Designing a nanobody against a Paenibacillus PqqD family protein

The target is a PqqD family protein from Paenibacillus, possibly a single domain of it: MITEQTAYRCKPDAETMELDGEWAVLNPETCTITKLNELGGLIWTRLRRDEPMTAIVRAIQDEYEVPVEVAAADIARFVESLVAVGLLETSGARG

The starting nanobody, numbered sequentially rather than by an antibody scheme, is: QVQLQESGGGLVQAGGSLRLSCAASGSTSGIYYMGWYRQAPGKEREFVAGIDSDGSTDYADSVKGRFTISRDNDTVYLQMNSLKPEDTAVYYCAATTGSDRRFGLEVTYWGQGTQVTVSS

A model of the two together, with the target as the first chain:
């Protein structure tokens, strides 16, 4: 489940490309292409920079002026989808 | 996850016909679009035909009137008539699943491709 304490790592061999405000991420292991819109791309690029989940939630909240609970819930579902398609891995490394 | 299995490719004489099939398996209830693309040597992959979940079809101009896409549940077909040497390519099935409305998540799965060779 998605919490502030859960560490995530982007699949290191995934290839990311931006074109005309849309994002495409290739998972070479599963041979899938995942398209993200501008907002999904914002989350993805911040995840690639290892930004903390709280900062990502804030960025989404600021961008679309929604309550933090709504942003967190929406991002949690999105992150689960990224895990399901193999683009994001849960880290078991508790520092 | 969705797995795509293509079949029906081969060698055919110009003017002939082939029917490609692509069967989807796995988590297929989320598929809202299936289509065919092709890639000739040294060229970019190009769209050929697509069909959405409500049965609406679309075709590249180069194949209109000769190719027909159809769907039966989780299997999509491409009937290719009046084949020409320029139709020679690897044909790929694609299926597009699920989206996250807020973030636009859309996953496209690809088959391994089937070779179509049209001899003169």

All structures and binding effects here are computed predictions, and none should be taken as an experimental finding.

Is L105M worth synthesizing if we want tighter binding? The binder's Leu105, in the CDR3 loop, rests against the target's Thr34, Leu36, Phe78 and Ser81. Probably yes, since predicted binding improves. Methionine keeps those neighbors and also reaches Leu82 and Val85, while the binder's Asp100 gains contact with Phe78. A longer, flexible side chain seems to fill this largely nonpolar space between strand and helix more completely. This candidate becomes the parent sequence.

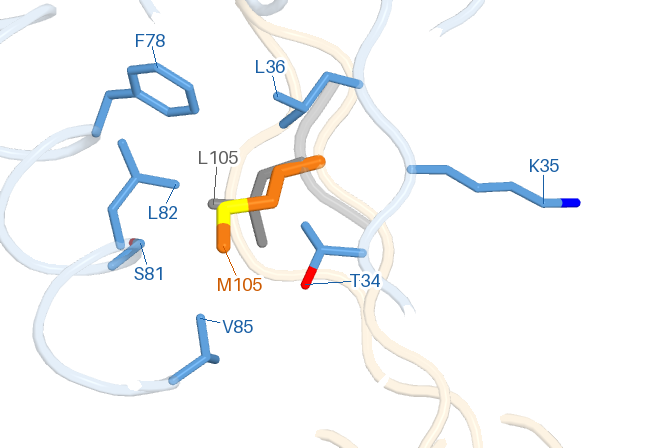
L105M near the target's Leu36, Phe78, Leu82 and Val85, with the old side chain gray, the new one orange and target residues blue. The close-ups each come from a single predicted structure, whose polar contacts are dashed; only those that persist from model to model count as bonds in the text.

Is it true that E106D would leave binding unaffected? The binder's Glu106 makes a backbone-to-backbone hydrogen bond with Lys35 on a target strand. No, binding is predicted to drop, and glutamate stays. Aspartate makes the same bond and carries the same charge, so the contacts do not explain the loss.

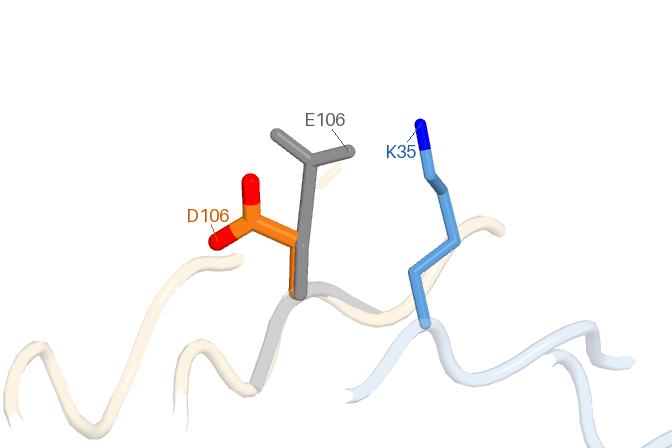
E106D beside the target's Lys35.

Imagine a candidate that differs from the parent sequence only by V107W, at a CDR3 valine touching the target's Thr32, Thr34 and Val85. How would its affinity compare? Its predicted affinity is far lower, and the model cannot place it reliably on the target. The large indole ring probably does not fit a space that suits a compact, branched side chain. Valine is kept.

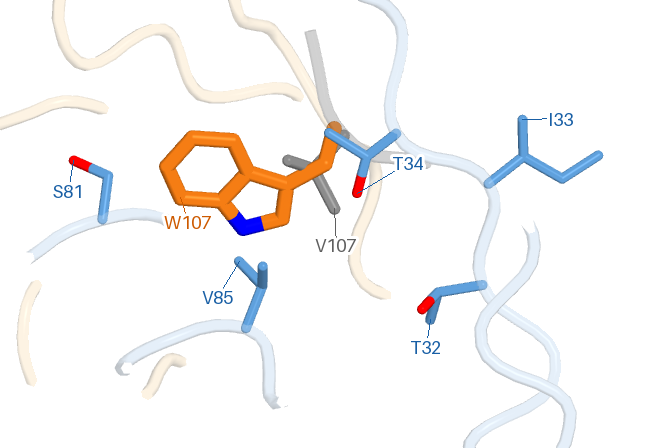
V107W among the target's Thr32, Thr34 and Val85.

Is binding preserved, improved or reduced by T108E? The binder's Thr108 pairs its backbone with that of the target's Ile33. Predicted binding is preserved, and the parent sequence stands. Glutamate keeps the backbone bond and adds a salt bridge to Lys35, while the binder's Asp100 loses contact with Phe78. The new charge pair may gain little because it must compete with water.

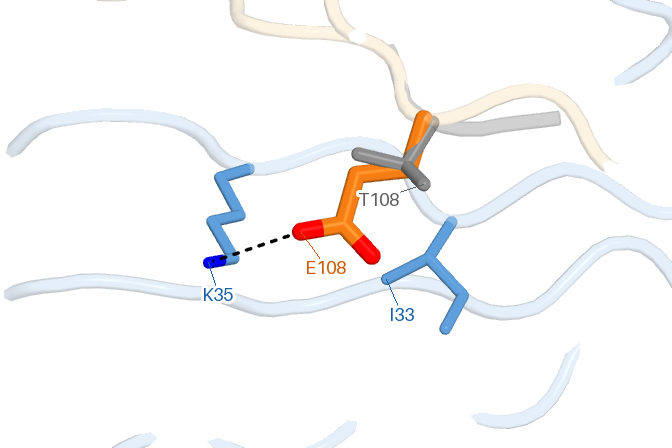
T108E with the target's Ile33 and Lys35.

Does G104A give the target a stronger partner than the parent sequence? The binder's Gly104 only grazes the target's Lys35, Leu36 and Asn37. No, the prediction is a much weaker partner, with no dependable bound structure, so glycine remains. Even a methyl group may crowd the target here, or the loop may need backbone angles that only glycine adopts easily.

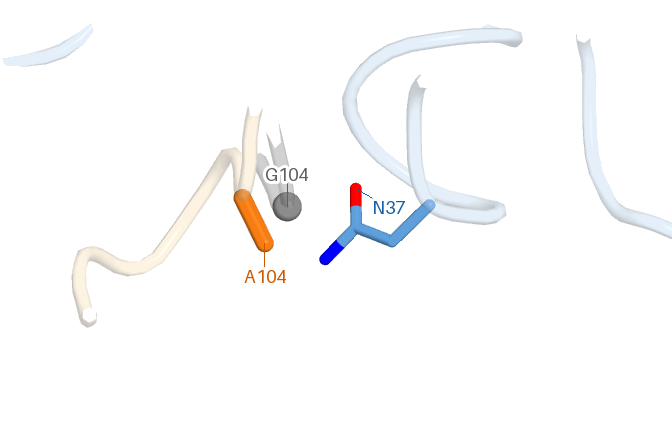
G104A next to the target's Asn37.

In which direction does G104P, at that same lightly touching glycine, push binding? Sharply downward in the prediction, again without a trustworthy placement, and the replacement is dropped. Proline adds bulk, restricts the backbone and removes its amide hydrogen. Taken with alanine, this suggests that the position needs glycine's small size or conformational freedom.

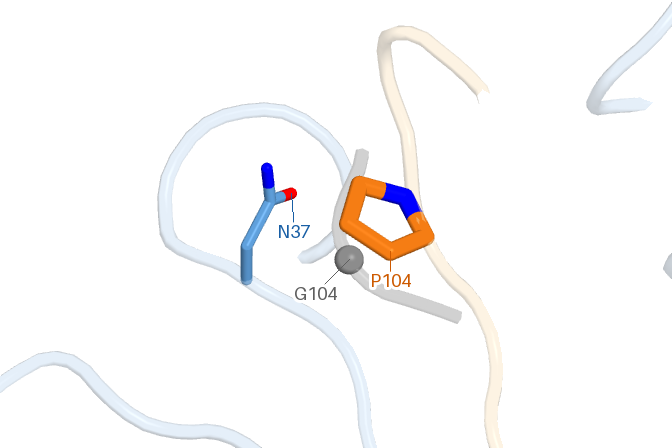
G104P next to the target's Asn37.

Would T108D be worth making for tighter binding? Here we return to the binder threonine whose backbone bonds to the target's Ile33. No, it is expected to bind worse, so threonine stays. Like glutamate, aspartate keeps the backbone bond and forms a salt bridge with Lys35, and the binder's Arg102 now also presses against Asp74. Neither acid turns that bridge into a gain. Aspartate may fare worse because it is less suited to an extended backbone.

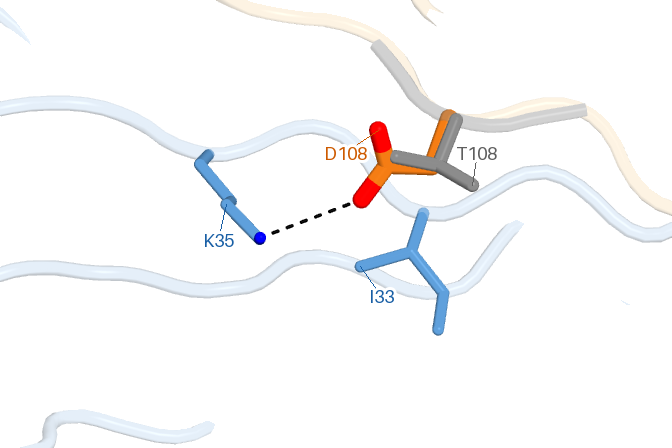
T108D with the target's Ile33 and Lys35.

Can we make D100Y without affecting binding? The binder's Asp100, in CDR3, lies against Phe78 on a target helix. No, predicted binding falls steeply, and the candidate is set aside with no reliable bound structure. Placing one aromatic ring beside another sounds attractive, but tyrosine may be too bulky here, and it removes a negative charge near the target's Arg77.

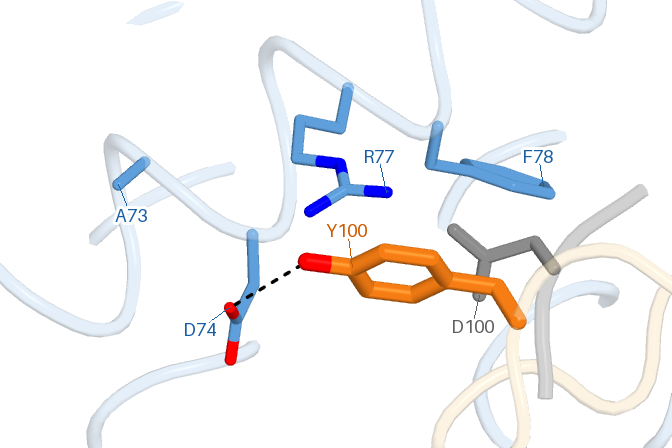
D100Y near the target's Asp74, Arg77 and Phe78.

Suppose the only change is E106G, which removes the side chain from the binder residue that is backbone-bonded to the target's Lys35. How would affinity compare? It is computed to be far lower, with no convincing placement on the target, and Glu106 is retained. Glycine can make the same hydrogen bond in principle, but its flexibility probably loosens the extended stretch that presents it.

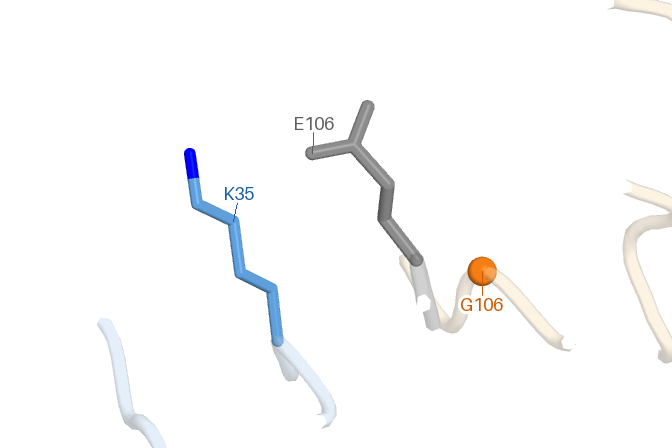
E106G beside the target's Lys35.

Does R102W preserve, improve or reduce binding? The binder's Arg102 hydrogen-bonds through its backbone to the target's Asn37, touches Tyr64 and forms a salt bridge with Asp74. Modelled binding is reduced, so arginine stays. Tryptophan keeps the Asn37 bond and both touches and hydrogen-bonds to Asp74, but the salt bridge and Tyr64 contact disappear. The binder's Asp100 also loses Phe78, and Met105 loses Val85. A rigid, neutral ring seems a poor substitute for a flexible cation beside this acid.

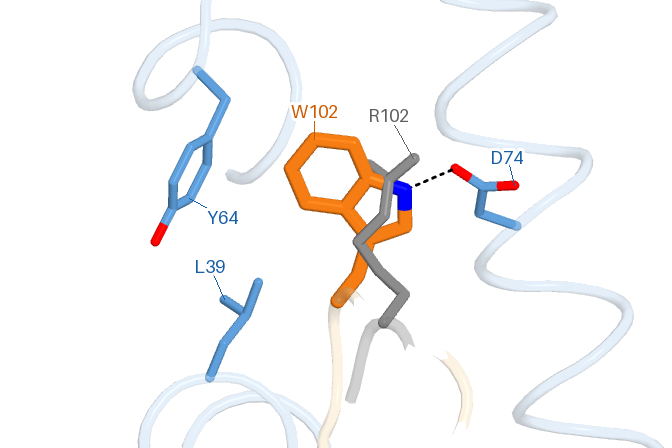
R102W among the target's Leu39, Tyr64 and Asp74.

Could F103G make a stronger partner for the target? The binder's Phe103 shares a backbone hydrogen bond with Asn37 and nestles among the target's Leu39, Gly40, Ile43, Asp74, Ile75 and Phe78. No, it is predicted to make a far weaker one, and the model finds no credible complex. Removing the ring presumably empties a mostly hydrophobic pocket between helices and costs the loop an anchor. Phenylalanine is kept.

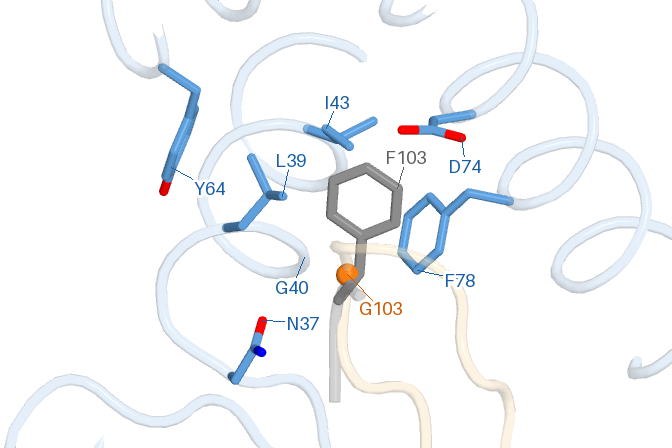
F103G with the target's Leu39, Gly40, Ile43 and Phe78.

Which way does M105D move binding? The binder's Met105 contacts the target's Thr34, Leu36, Phe78, Ser81, Leu82 and Val85. Far downward, by prediction, with no reliable bound arrangement, and methionine remains. Both leucine and methionine offer nonpolar surface to this site. Aspartate is shorter and would probably have to bury its charge with nothing to compensate.

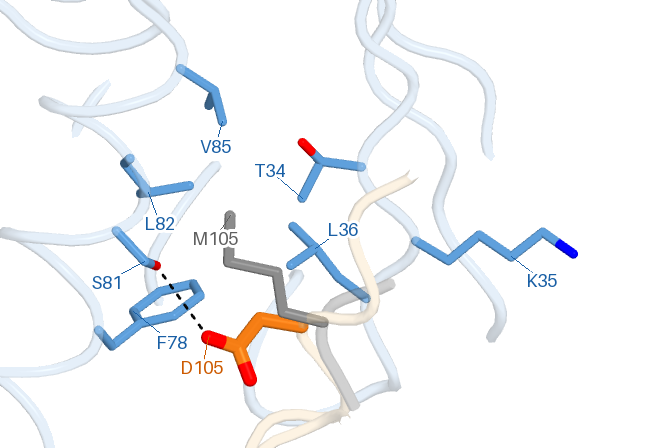
M105D near the target's Leu36, Phe78, Leu82 and Val85.

Is Y109F a candidate to synthesize for tighter binding? The binder's Tyr109, at the end of CDR3, leans on the target's Thr32. No, the model expects weaker binding, and tyrosine stays. Phenylalanine still touches Thr32, but the binder's Gln1 loses a hydrogen bond to the backbone of the target's Ala84. The hydroxyl may help organize this edge of the interface, although it shows no hydrogen bond of its own to the target.

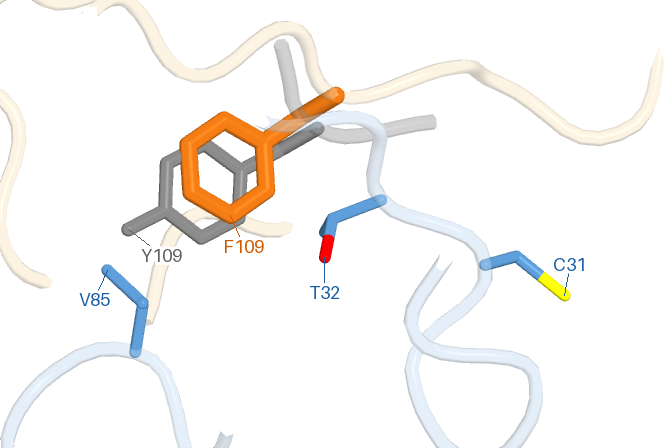
Y109F near the target's Cys31, Thr32 and Val85.

Is it true that S99Y would make no difference to binding? The binder's Ser99, in CDR3, just brushes the target's Ser81. No, binding is predicted to rise. Tyrosine lies against Ser81 and Val85, although the binder's Val107 gives up its own contact with Val85. The ring probably covers helix surface that serine is too small to use. The parent sequence now carries L105M+S99Y.

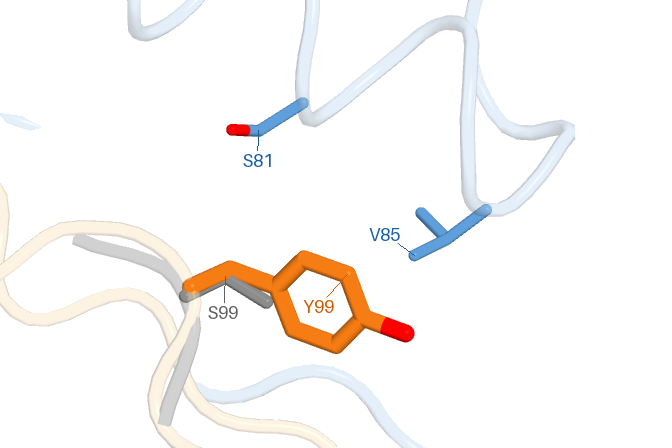
S99Y with the target's Ser81 and Val85.

Now picture E106D applied to this updated parent sequence, where Glu106 still bonds to the backbone of the target's Lys35. How would affinity compare? This time predicted affinity is roughly unchanged, and glutamate is kept. Aspartate again preserves the backbone bond. The contacts do not say why the earlier penalty is absent, but a replacement's effect can depend on the sequence around it.

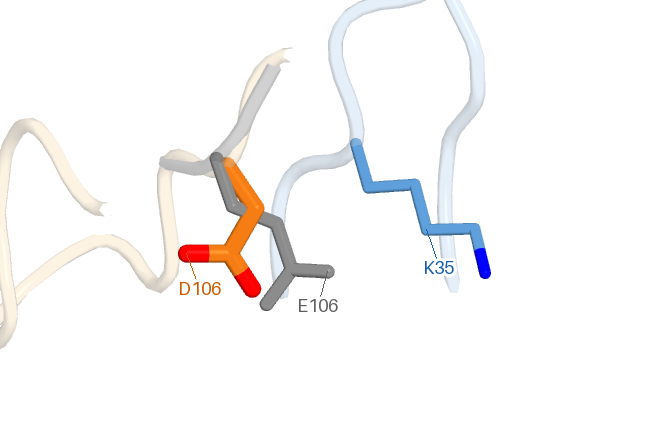
E106D beside the target's Lys35, in the binder carrying Tyr99.

Is binding preserved, improved or reduced after D100F? In the current parent sequence, Asp100 touches the target's Phe78 and forms a salt bridge with Arg77. Predicted binding is greatly reduced, so aspartate remains. Phenylalanine touches both residues but cannot make the bridge. The binder's Tyr99 and Met105 both lose Val85, while Val107 regains it and Arg102 meets Leu39. As with tyrosine here, the likely trouble is added bulk that disturbs the loop, together with the lost charge.

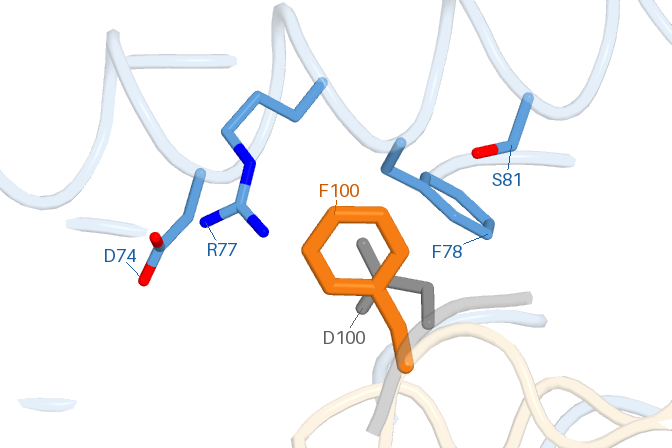
D100F near the target's Arg77, Phe78 and Ser81.

Does T97A offer the target a stronger partner? The binder's Thr97, near the base of CDR3, has no consistent contact with the target. Yes, a stronger partner is predicted, and T97A joins the parent sequence. Alanine makes no steady contact either, but the framework residue Gln1 now touches the target's Val85 and hydrogen-bonds to its backbone. The benefit is presumably indirect, with the smaller side chain perhaps letting the loop and the nearby N-terminus settle differently.

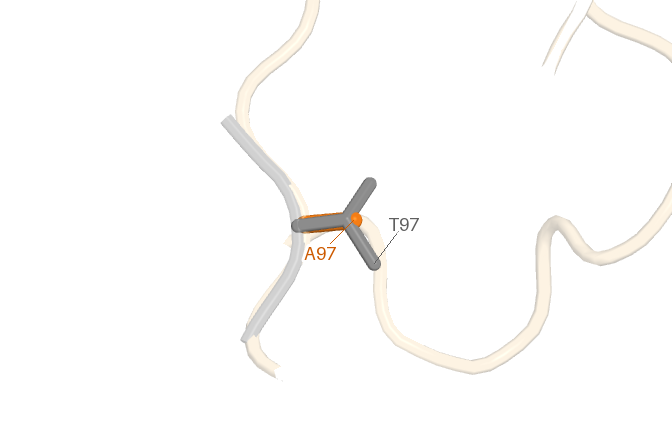
T97A, with no target residue close enough to be drawn.

In which direction does G98V push binding? The binder's Gly98, also in CDR3, makes no lasting contact with the target. In neither direction, as predicted binding stays about level and the parent sequence is unchanged. Valine finds no steady partner, and Gln1 no longer rests against the target's Val85. Unlike Gly104, this glycine appears able to give way to a larger residue, though without benefit.

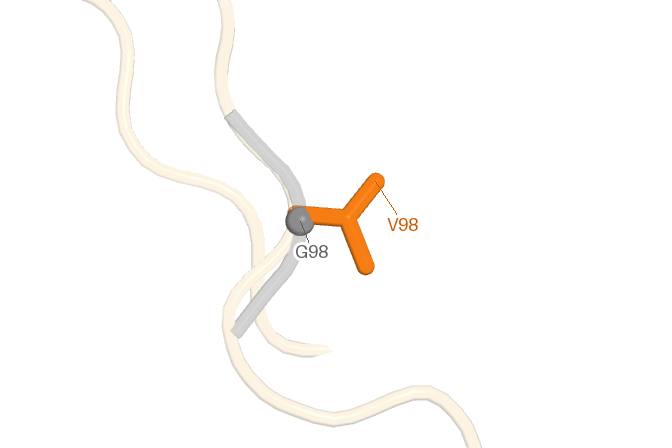
G98V, with no target residue near enough to appear.

The best design overall carries T97A+S99Y+L105M. It is predicted to bind far better than the starting nanobody, with moderate confidence in the modelled interface.

Its sequence is: QVQLQESGGGLVQAGGSLRLSCAASGSTSGIYYMGWYRQAPGKEREFVAGIDSDGSTDYADSVKGRFTISRDNDTVYLQMNSLKPEDTAVYYCAATAGYDRRFGMEVTYWGQGTQVTVSS

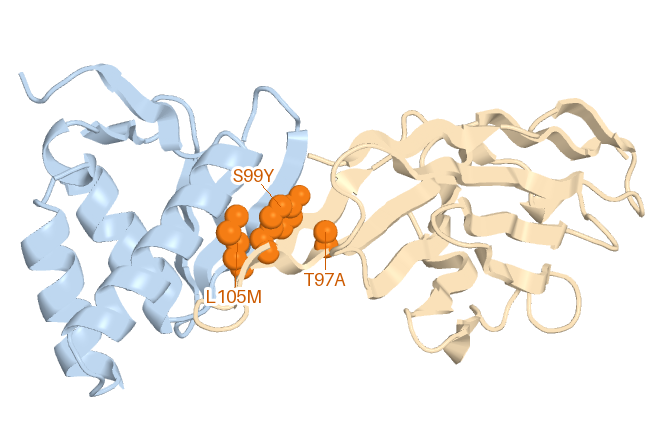
The final complex, with the target pale blue, the binder pale orange and the side chains that differ from the start shown as orange spheres.

What, then, does this target want from a binder? The predictions favor a CDR3 that runs along the target's strand and fills the neighboring nonpolar sites. The binder's Phe103, Glu106 and Thr108 pair their backbones with Asn37, Lys35 and Ile33. Phe103 supplies a ring for the pocket around the target's Leu39, Ile43, Ile75 and Phe78, and Met105 supplies a long, nonpolar chain reaching Leu36, Leu82 and Val85. Tyr99 covers the helix at Ser81 and Val85, while a small alanine at binder position 97 seems to help indirectly.

Around that core, the predictions favor glycine at 104, a compact valine at 107 and tyrosine at 109. They also favor Asp100 and Arg102, near the target's Arg77 and Asp74, although neither salt bridge appears in the final model. They argue against large aromatic rings at 100, 102 and 107, glycine at 103 or 106, and aspartate at 105. An acid at 108 can reach the target's Lys35 yet brings no predicted gain, so an added contact does not by itself make a better design.